Designing a nanobody against a Planctomycetota 4Fe-4S binding protein

The target was a 4Fe-4S binding protein from Planctomycetota: MANLTTYLTRDAVKALGKPAIVVKGCDARALVVLEQECQIDRSAMHVIGMACAGVGSPRAPKCASCDVHVPAAADEVIGEAPAQTGPADPPYAELEEFLQKSPAERFAYWREEAARCIRCYACREVCPTCYCPRCIVDKNRPACLDTSATVKANFAWHVTRAFHQAGRCTGCGECTRVCPVGINMRLLNQSLARAADEHFGYRAGTNRETPPIIGAYGLEDKESFIR

The starting nanobody, numbered sequentially and not by an antibody scheme, was: QVQLQESGGGLVQAGGSLRLSCAASGRTSNIYLMGWFRQAPGKEREFVAAVNLDEGITYNADSVKGRFTISRDNAKNTVSLQMNSLKPEDTAVYYCAAFVEYGHHGHVSEYWGQGTQVTVSS

In silico complex, binder last:
Amino acid sequence: MANLTTYLTRDAVKALGKPAIVVKGCDARALVVLEQECQIDRSAMHVIGMACAGVGSPRAPKCASCDVHVPAAADEVIGEAPAQTGPADPPYAELEEFLQKSPAERFAYWREEAARCIRCYACREVCPTCYCPRCIVDKNRPACLDTSATVKANFAWHVTRAFHQAGRCTGCGECTRVCPVGINMRLLNQSLARAADEHFGYRAGTNRETPPIIGAYGLEDKESFIR
Amino acid sequence: QVQLQESGGGLVQAGGSLRLSCAASGRTSNIYLMGWFRQAPGKEREFVAAVNLDEGITYNADSVKGRFTISRDNAKNTVSLQMNSLKPEDTAVYYCAAFVEYGHHGHVSEYWGQGTQVTVSS
């Protein structure tokens, strides 16, 4: 079950008129992020929420920690809410298990994963928050990062992208799902999401009224952006 | 739109060789990566080999390193997979894939062939 919110920021889709979109609860978190980042006009679309008990066979790891089985902020909701009193696992259970490894073991793991990457960019393509008109880490135009799929270049690319997602990643897991070589990208991106949660009490896309960490400073510091 | 046509599959005895071919047709000018994946019965699809069409850099899964070689013919938009020293574990449907960039924002699409069966008997 794909996260369709990635399409809402594309120029070709915006040119088609007023969209209607179907979202499960975790997708609806991405809508909140996109609205807070001023990338969509929530009033100019119709949102159909779909109650969800989980996705995948076997169930995706994110679903064990899911606390949004019924989408918030939808114009209508279809399906029945699952009978559930709370998530089975803590929000970062997979990451916490990974963090039991030493720093050297974690680095070796990511180095090996970077070696498997074929730089197909499928993970960027499905990410709702990868909406920049010009991606600075695109192929070699401009040449900000080496576009060859060497171990070092792939490592730099994935780490750079994870930092660009800091405080914005909802943990949807689409990047992991689409990777043709099976790299668990969600695990890397969730490291920074956990940091935002622990240090600022901020989980991306869970509350429309809580300003995003970066966006709040940008709004108050408007004159410094004029330069 | 890109269409991919695989060929060269078949039955071979362990230790033998096969050469798979994949021809791309349609709007092929923006293909930047082509490769081979395989799926054995009851297993998930797995990566085999790929080639970057801009730089010619090749990639191989660890399970096939030293045995399989991917190559390309840029004039024909064709990639081939030379499979040597085949093992029964290599038995699978082999799929060709192409990754295509389009649009001003670097959007990508994936195209897949229908697959070709490779069976390695003991």

All structures and binding effects described here were computed, and none was measured.

The first variant was Glu55Gly/Glu101Lys. In the binder's CDR2, Glu55 had hydrogen-bonded to target Ser148, while Glu101 in CDR3 had formed a salt bridge with target Lys139, close to the like charge of target Asp138. The edits made predicted binding weaker. Lys101 paired with target Asp138 and touched target Tyr121, but Gly55 made no lasting contact, and binder His105 stopped packing against target Pro133. The new charge pair apparently did not repay these losses, and the starting design remained the current lead.

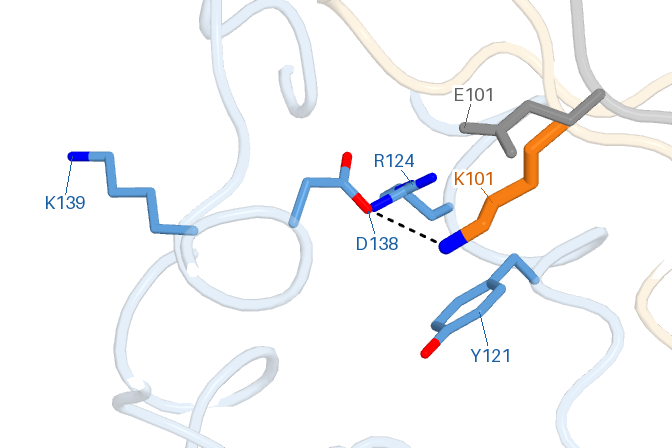
Glu101Lys beside target Tyr121, Arg124, Asp138 and Lys139, with the old side chain gray, the new one orange and target residues blue. Dashes in these pictures mark polar contacts in a single prediction; only those that persist from model to model count as bonds in the text.

Glu101Lys/His107Arg combined the same charge reversal with an edit to CDR3 His107, which had lain against target Arg10 and Glu125 and hydrogen-bonded to the latter. The predicted consequence was weakened binding. Arg107 kept both neighbors but lost the hydrogen bond and brought a positive charge close to target Arg10, while Lys101 touched target Tyr121 without forming a salt bridge. Repulsion and lost polar contacts may both have contributed.

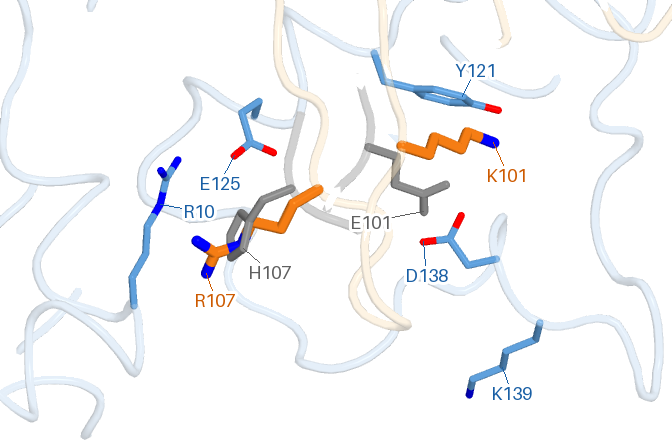
His107Arg and Glu101Lys with target Arg10, Tyr121, Glu125, Asp138 and Lys139.

Glu55His/His105Ile replaced the glutamate bonded to target Ser148 and a CDR3 histidine that had rested on target Pro133 and hydrogen-bonded to its backbone. This variant was predicted to be a looser binder than the current lead. His55 touched target Ser148 without bonding to it, and Ile105 only grazed target Pro133 and Lys139. Binder Glu101 no longer sat near target Asp138, but the missing hydrogen bonds probably outweighed that relief.

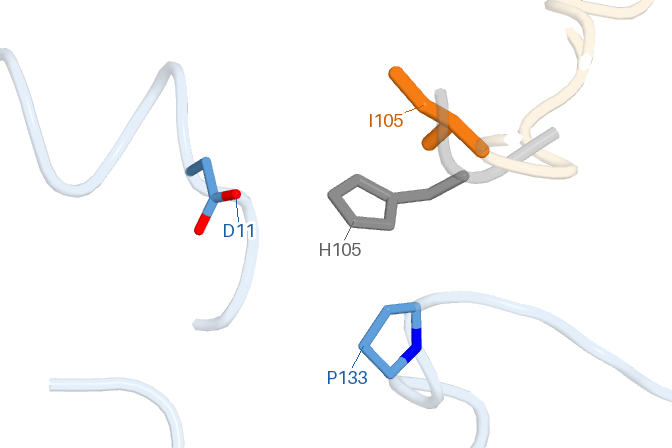
His105Ile with target Asp11 and Pro133.

Leu33Glu/Tyr59Asn altered the binder's contacts around target Ile118. Both old residues had touched it, with Leu33 in CDR1 also reaching target Cys120 and Tyr59 in CDR2 reaching target Ala149. Following these edits, the nanobody was expected to bind far more weakly. It could not be placed reliably on the target, so its new contacts were unknown. Burying a charge against nonpolar side chains is generally costly, although losing the aromatic ring could also have mattered.

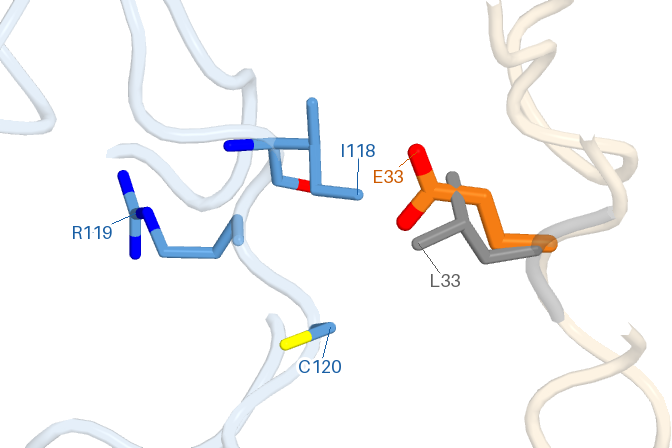
Leu33Glu, overlaid on the current lead's pose, with target Ile118, Arg119 and Cys120.

Phe99Val/Val108Gly trimmed side chains in CDR3. Phe99 had leaned on target Cys120, and Val108 had touched target Tyr121 and Glu125, bonding to the glutamate through its own backbone. The pair made modelled binding much weaker. No dependable arrangement of the complex emerged. Both edits removed nonpolar surface, and glycine may also have made the loop more flexible.

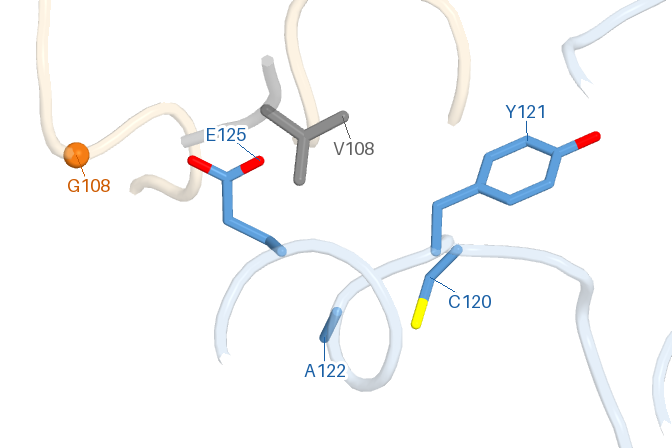
Val108Gly, overlaid on the current lead's pose, with target Cys120, Tyr121, Ala122 and Glu125.

Tyr32Gly/Ile57Met came next. Tyr32 in CDR1 had hydrogen-bonded to the backbone of target Cys120 and nestled against that residue, Tyr121 and Lys139, whereas Ile57 in CDR2 had only brushed target Ser148. The computed consequence was greatly weakened binding. The binder's position became uncertain. Removal of the well-connected tyrosine seemed the likelier cause, though the edits were not tested separately.

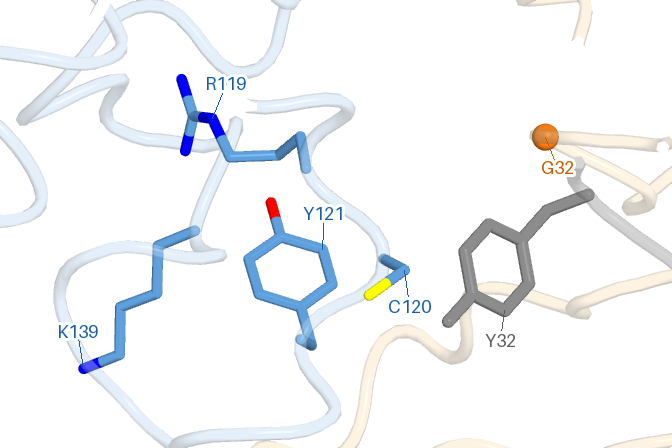
Tyr32Gly with target Arg119, Cys120, Tyr121 and Lys139.

Tyr32Phe/Ala50Ser kept the ring beside target Cys120 but removed its hydroxyl, and added a hydroxyl to CDR2 Ala50, which had lightly touched target Ile118. The prediction was for looser binding than the current lead's. Again, no trustworthy pose was found. Phenylalanine cannot make tyrosine's side-chain hydrogen bond, and serine may have suited its nonpolar neighbor poorly, so either edit could have been responsible.

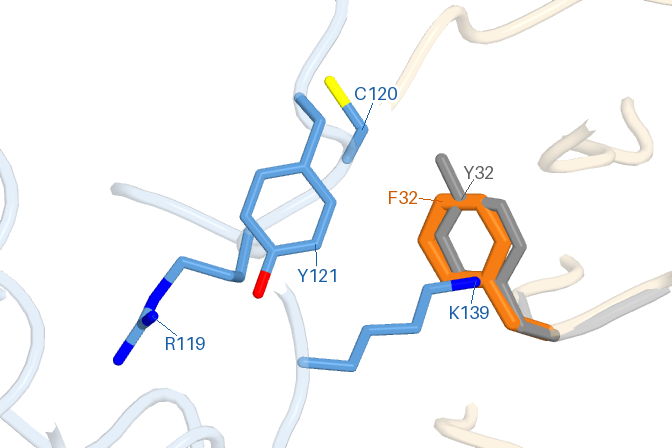
Tyr32Phe, overlaid on the current lead's pose, with target Arg119, Cys120, Tyr121 and Lys139.

Tyr59Leu changed only the CDR2 tyrosine that had lain across target Ile118 and Ala149. Following this edit, the nanobody was predicted to bind more weakly. Leu59 still touched target Ile118 but no longer reached Ala149, suggesting that nonpolar character was not enough here and that the reach or flat shape of a ring mattered.

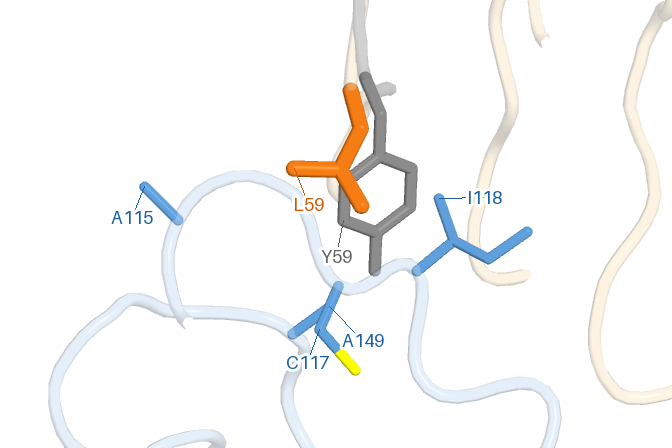
Tyr59Leu with target Ala115, Cys117, Ile118 and Ala149.

Tyr32Thr/Phe99Val put small, branched side chains in place of the binder's aromatic rings against target Cys120. This made expected binding far weaker. The complex was too uncertain for contacts to be read, but the shorter side chains plausibly left that part of the target poorly covered.

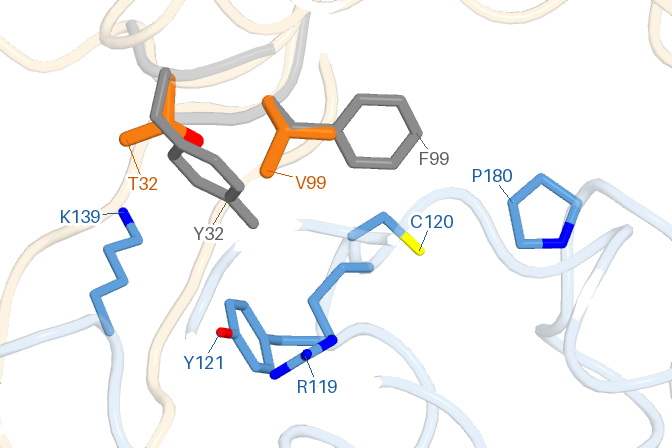
Tyr32Thr and Phe99Val, overlaid on the current lead's pose, with target Arg119, Cys120, Tyr121, Lys139 and Pro180.

Leu33Thr was a lone edit to the CDR1 leucine that had rested against target Ile118 and Cys120. Its predicted consequence was sharply weakened binding. Although it yielded no reliable pose, this variant isolated the importance of position 33. A need for nonpolar bulk there would fit both this result and the earlier one involving glutamate.

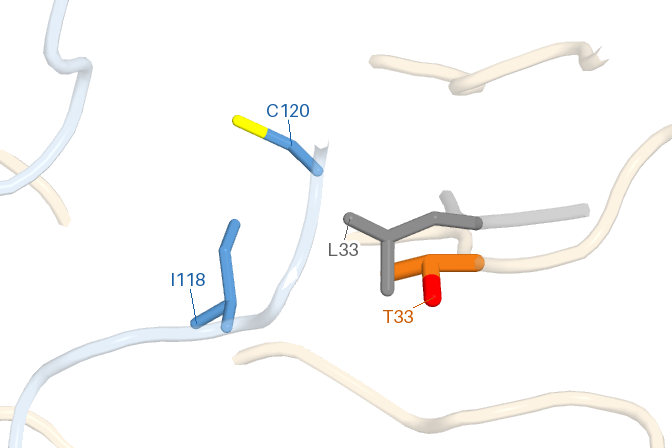
Leu33Thr with target Ile118 and Cys120.

Glu101Asn/His107Val removed the CDR3 charge paired with target Lys139, along with the histidine that had touched target Arg10 and bonded to Glu125. The variant was modelled as a much looser binder than the current lead, which was still the starting design. Its placement was unresolved. Loss of the salt bridge, the histidine's hydrogen bond or both may have unsettled the loop.

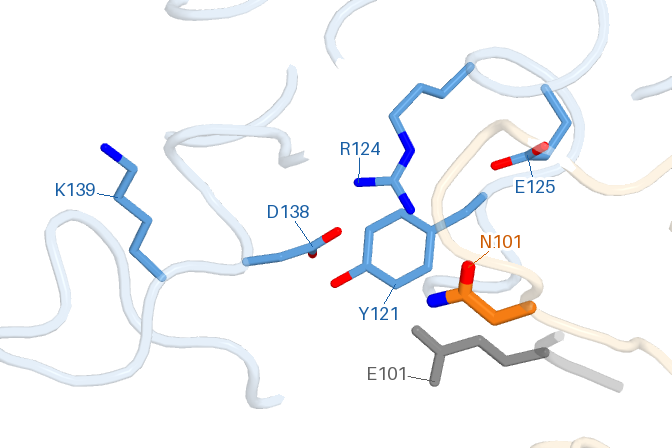
Glu101Asn with target Tyr121, Arg124, Glu125, Asp138 and Lys139.

Phe99Trp/Tyr102Asp enlarged the ring on target Cys120 and replaced a CDR3 tyrosine that had no persistent target contact. Following these edits, the nanobody was predicted to bind far more strongly, and it became the current lead. Trp99 reached target Pro180 as well as Cys120, and binder Tyr59 gained a hydrogen bond to the backbone of target Ala149. The larger ring probably filled the space better. Asp102 made no stable contact, but an indirect contribution could not be excluded.

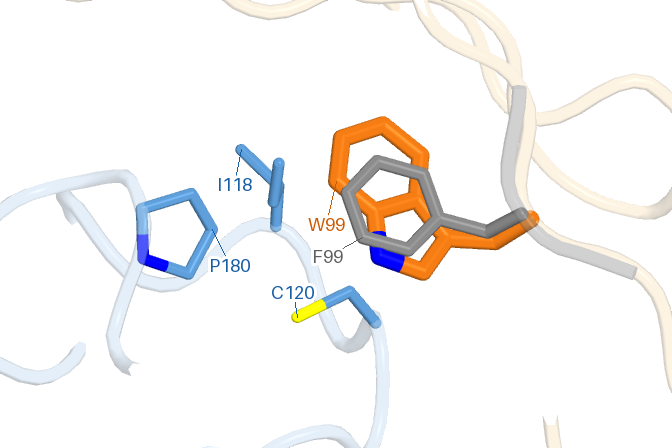
Phe99Trp with target Ile118, Cys120 and Pro180.

Tyr59His was made on this new background, where the tyrosine had touched target Ile118 and Ala149 and bonded to the latter's backbone. The edit made predicted binding stronger and was carried forward. His59 kept those contacts, and also touched target Cys117 and hydrogen-bonded to its backbone. Binder Asn52 gained a bond to the backbone of target Ile118, while binder Val108 lost contact with target Tyr121. A compact ring with two nitrogens seemed to match the target's backbone groups in a way that leucine could not.

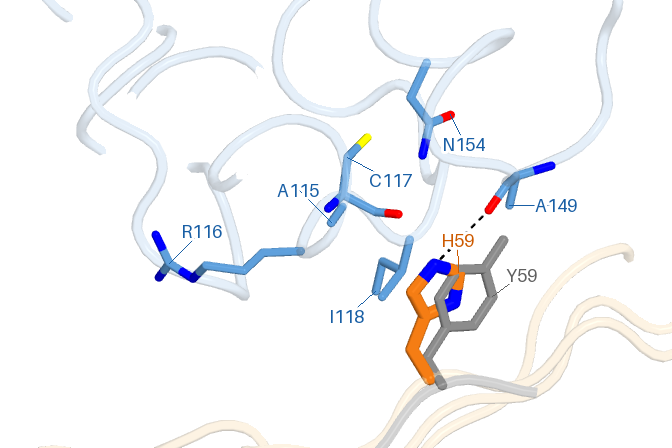
Tyr59His with target Ala115, Arg116, Cys117, Ile118, Ala149 and Asn154.

His105Leu replaced the CDR3 histidine that had rested on target Pro133 and bonded to its backbone. The computed consequence was roughly preserved binding, and the edit was not kept. Leu105 retained the packing without the hydrogen bond. Binder Gly106 lost its backbone bond to target Arg124, while binder Glu101 regained a salt bridge with target Lys139, so gains and losses may have balanced.

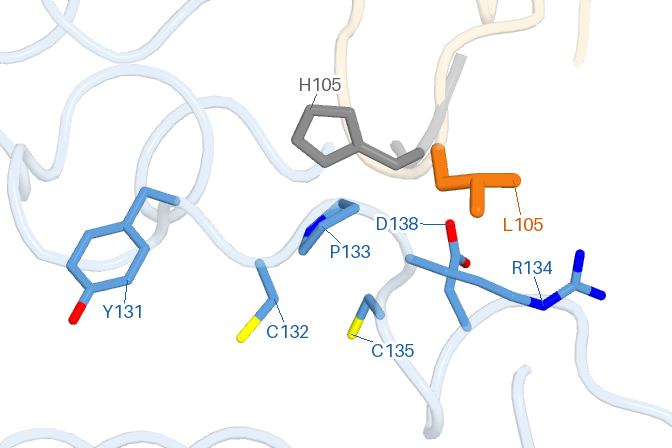
His105Leu with target Tyr131, Cys132, Pro133, Arg134, Cys135 and Asp138.

The best design overall carried Tyr59His/Phe99Trp/Tyr102Asp. Its interface was modelled with confidence, and it was predicted to bind far more strongly than the start. Its sequence was: QVQLQESGGGLVQAGGSLRLSCAASGRTSNIYLMGWFRQAPGKEREFVAAVNLDEGITHNADSVKGRFTISRDNAKNTVSLQMNSLKPEDTAVYYCAAWVEDGHHGHVSEYWGQGTQVTVSS

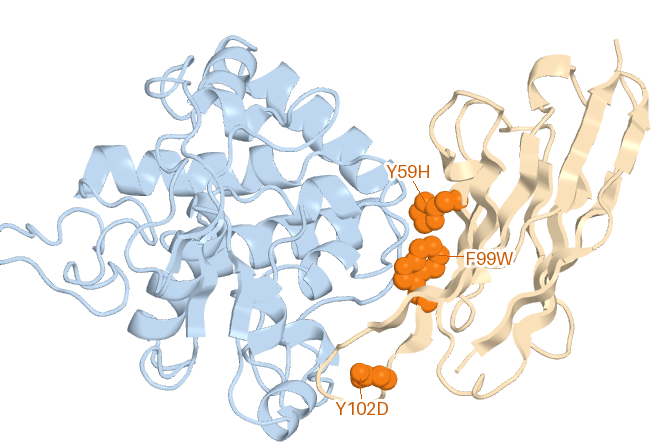
The whole final complex, with the target pale blue, the binder pale orange and side chains that differ from the start as orange spheres.

Taken together, the predictions favored close coverage of target Ile118 and Cys120. On the binder, this meant nonpolar leucine at 33, tyrosine at 32, a large aromatic at 99 (tryptophan, tested only alongside Asp102) and a hydrogen-bonding ring at 59, preferably histidine. Framework Phe37 and Phe47, never edited, extended the nonpolar contact to target Pro180 and Val181.

Around that center, the favored design kept hydrogen bonds from binder Glu55 to target Ser148, and from binder His107 and the Val108 backbone to target Glu125. Binder position 105 accepted either histidine or leucine. The predictions argued against a small or polar residue at 33 and against leucine at 59. Less conclusively, because those edits came in pairs, they also disfavored shrinking positions 32, 99 or 108, giving up the hydrogen bonds at 55 and 107, and placing lysine at 101 or arginine at 107.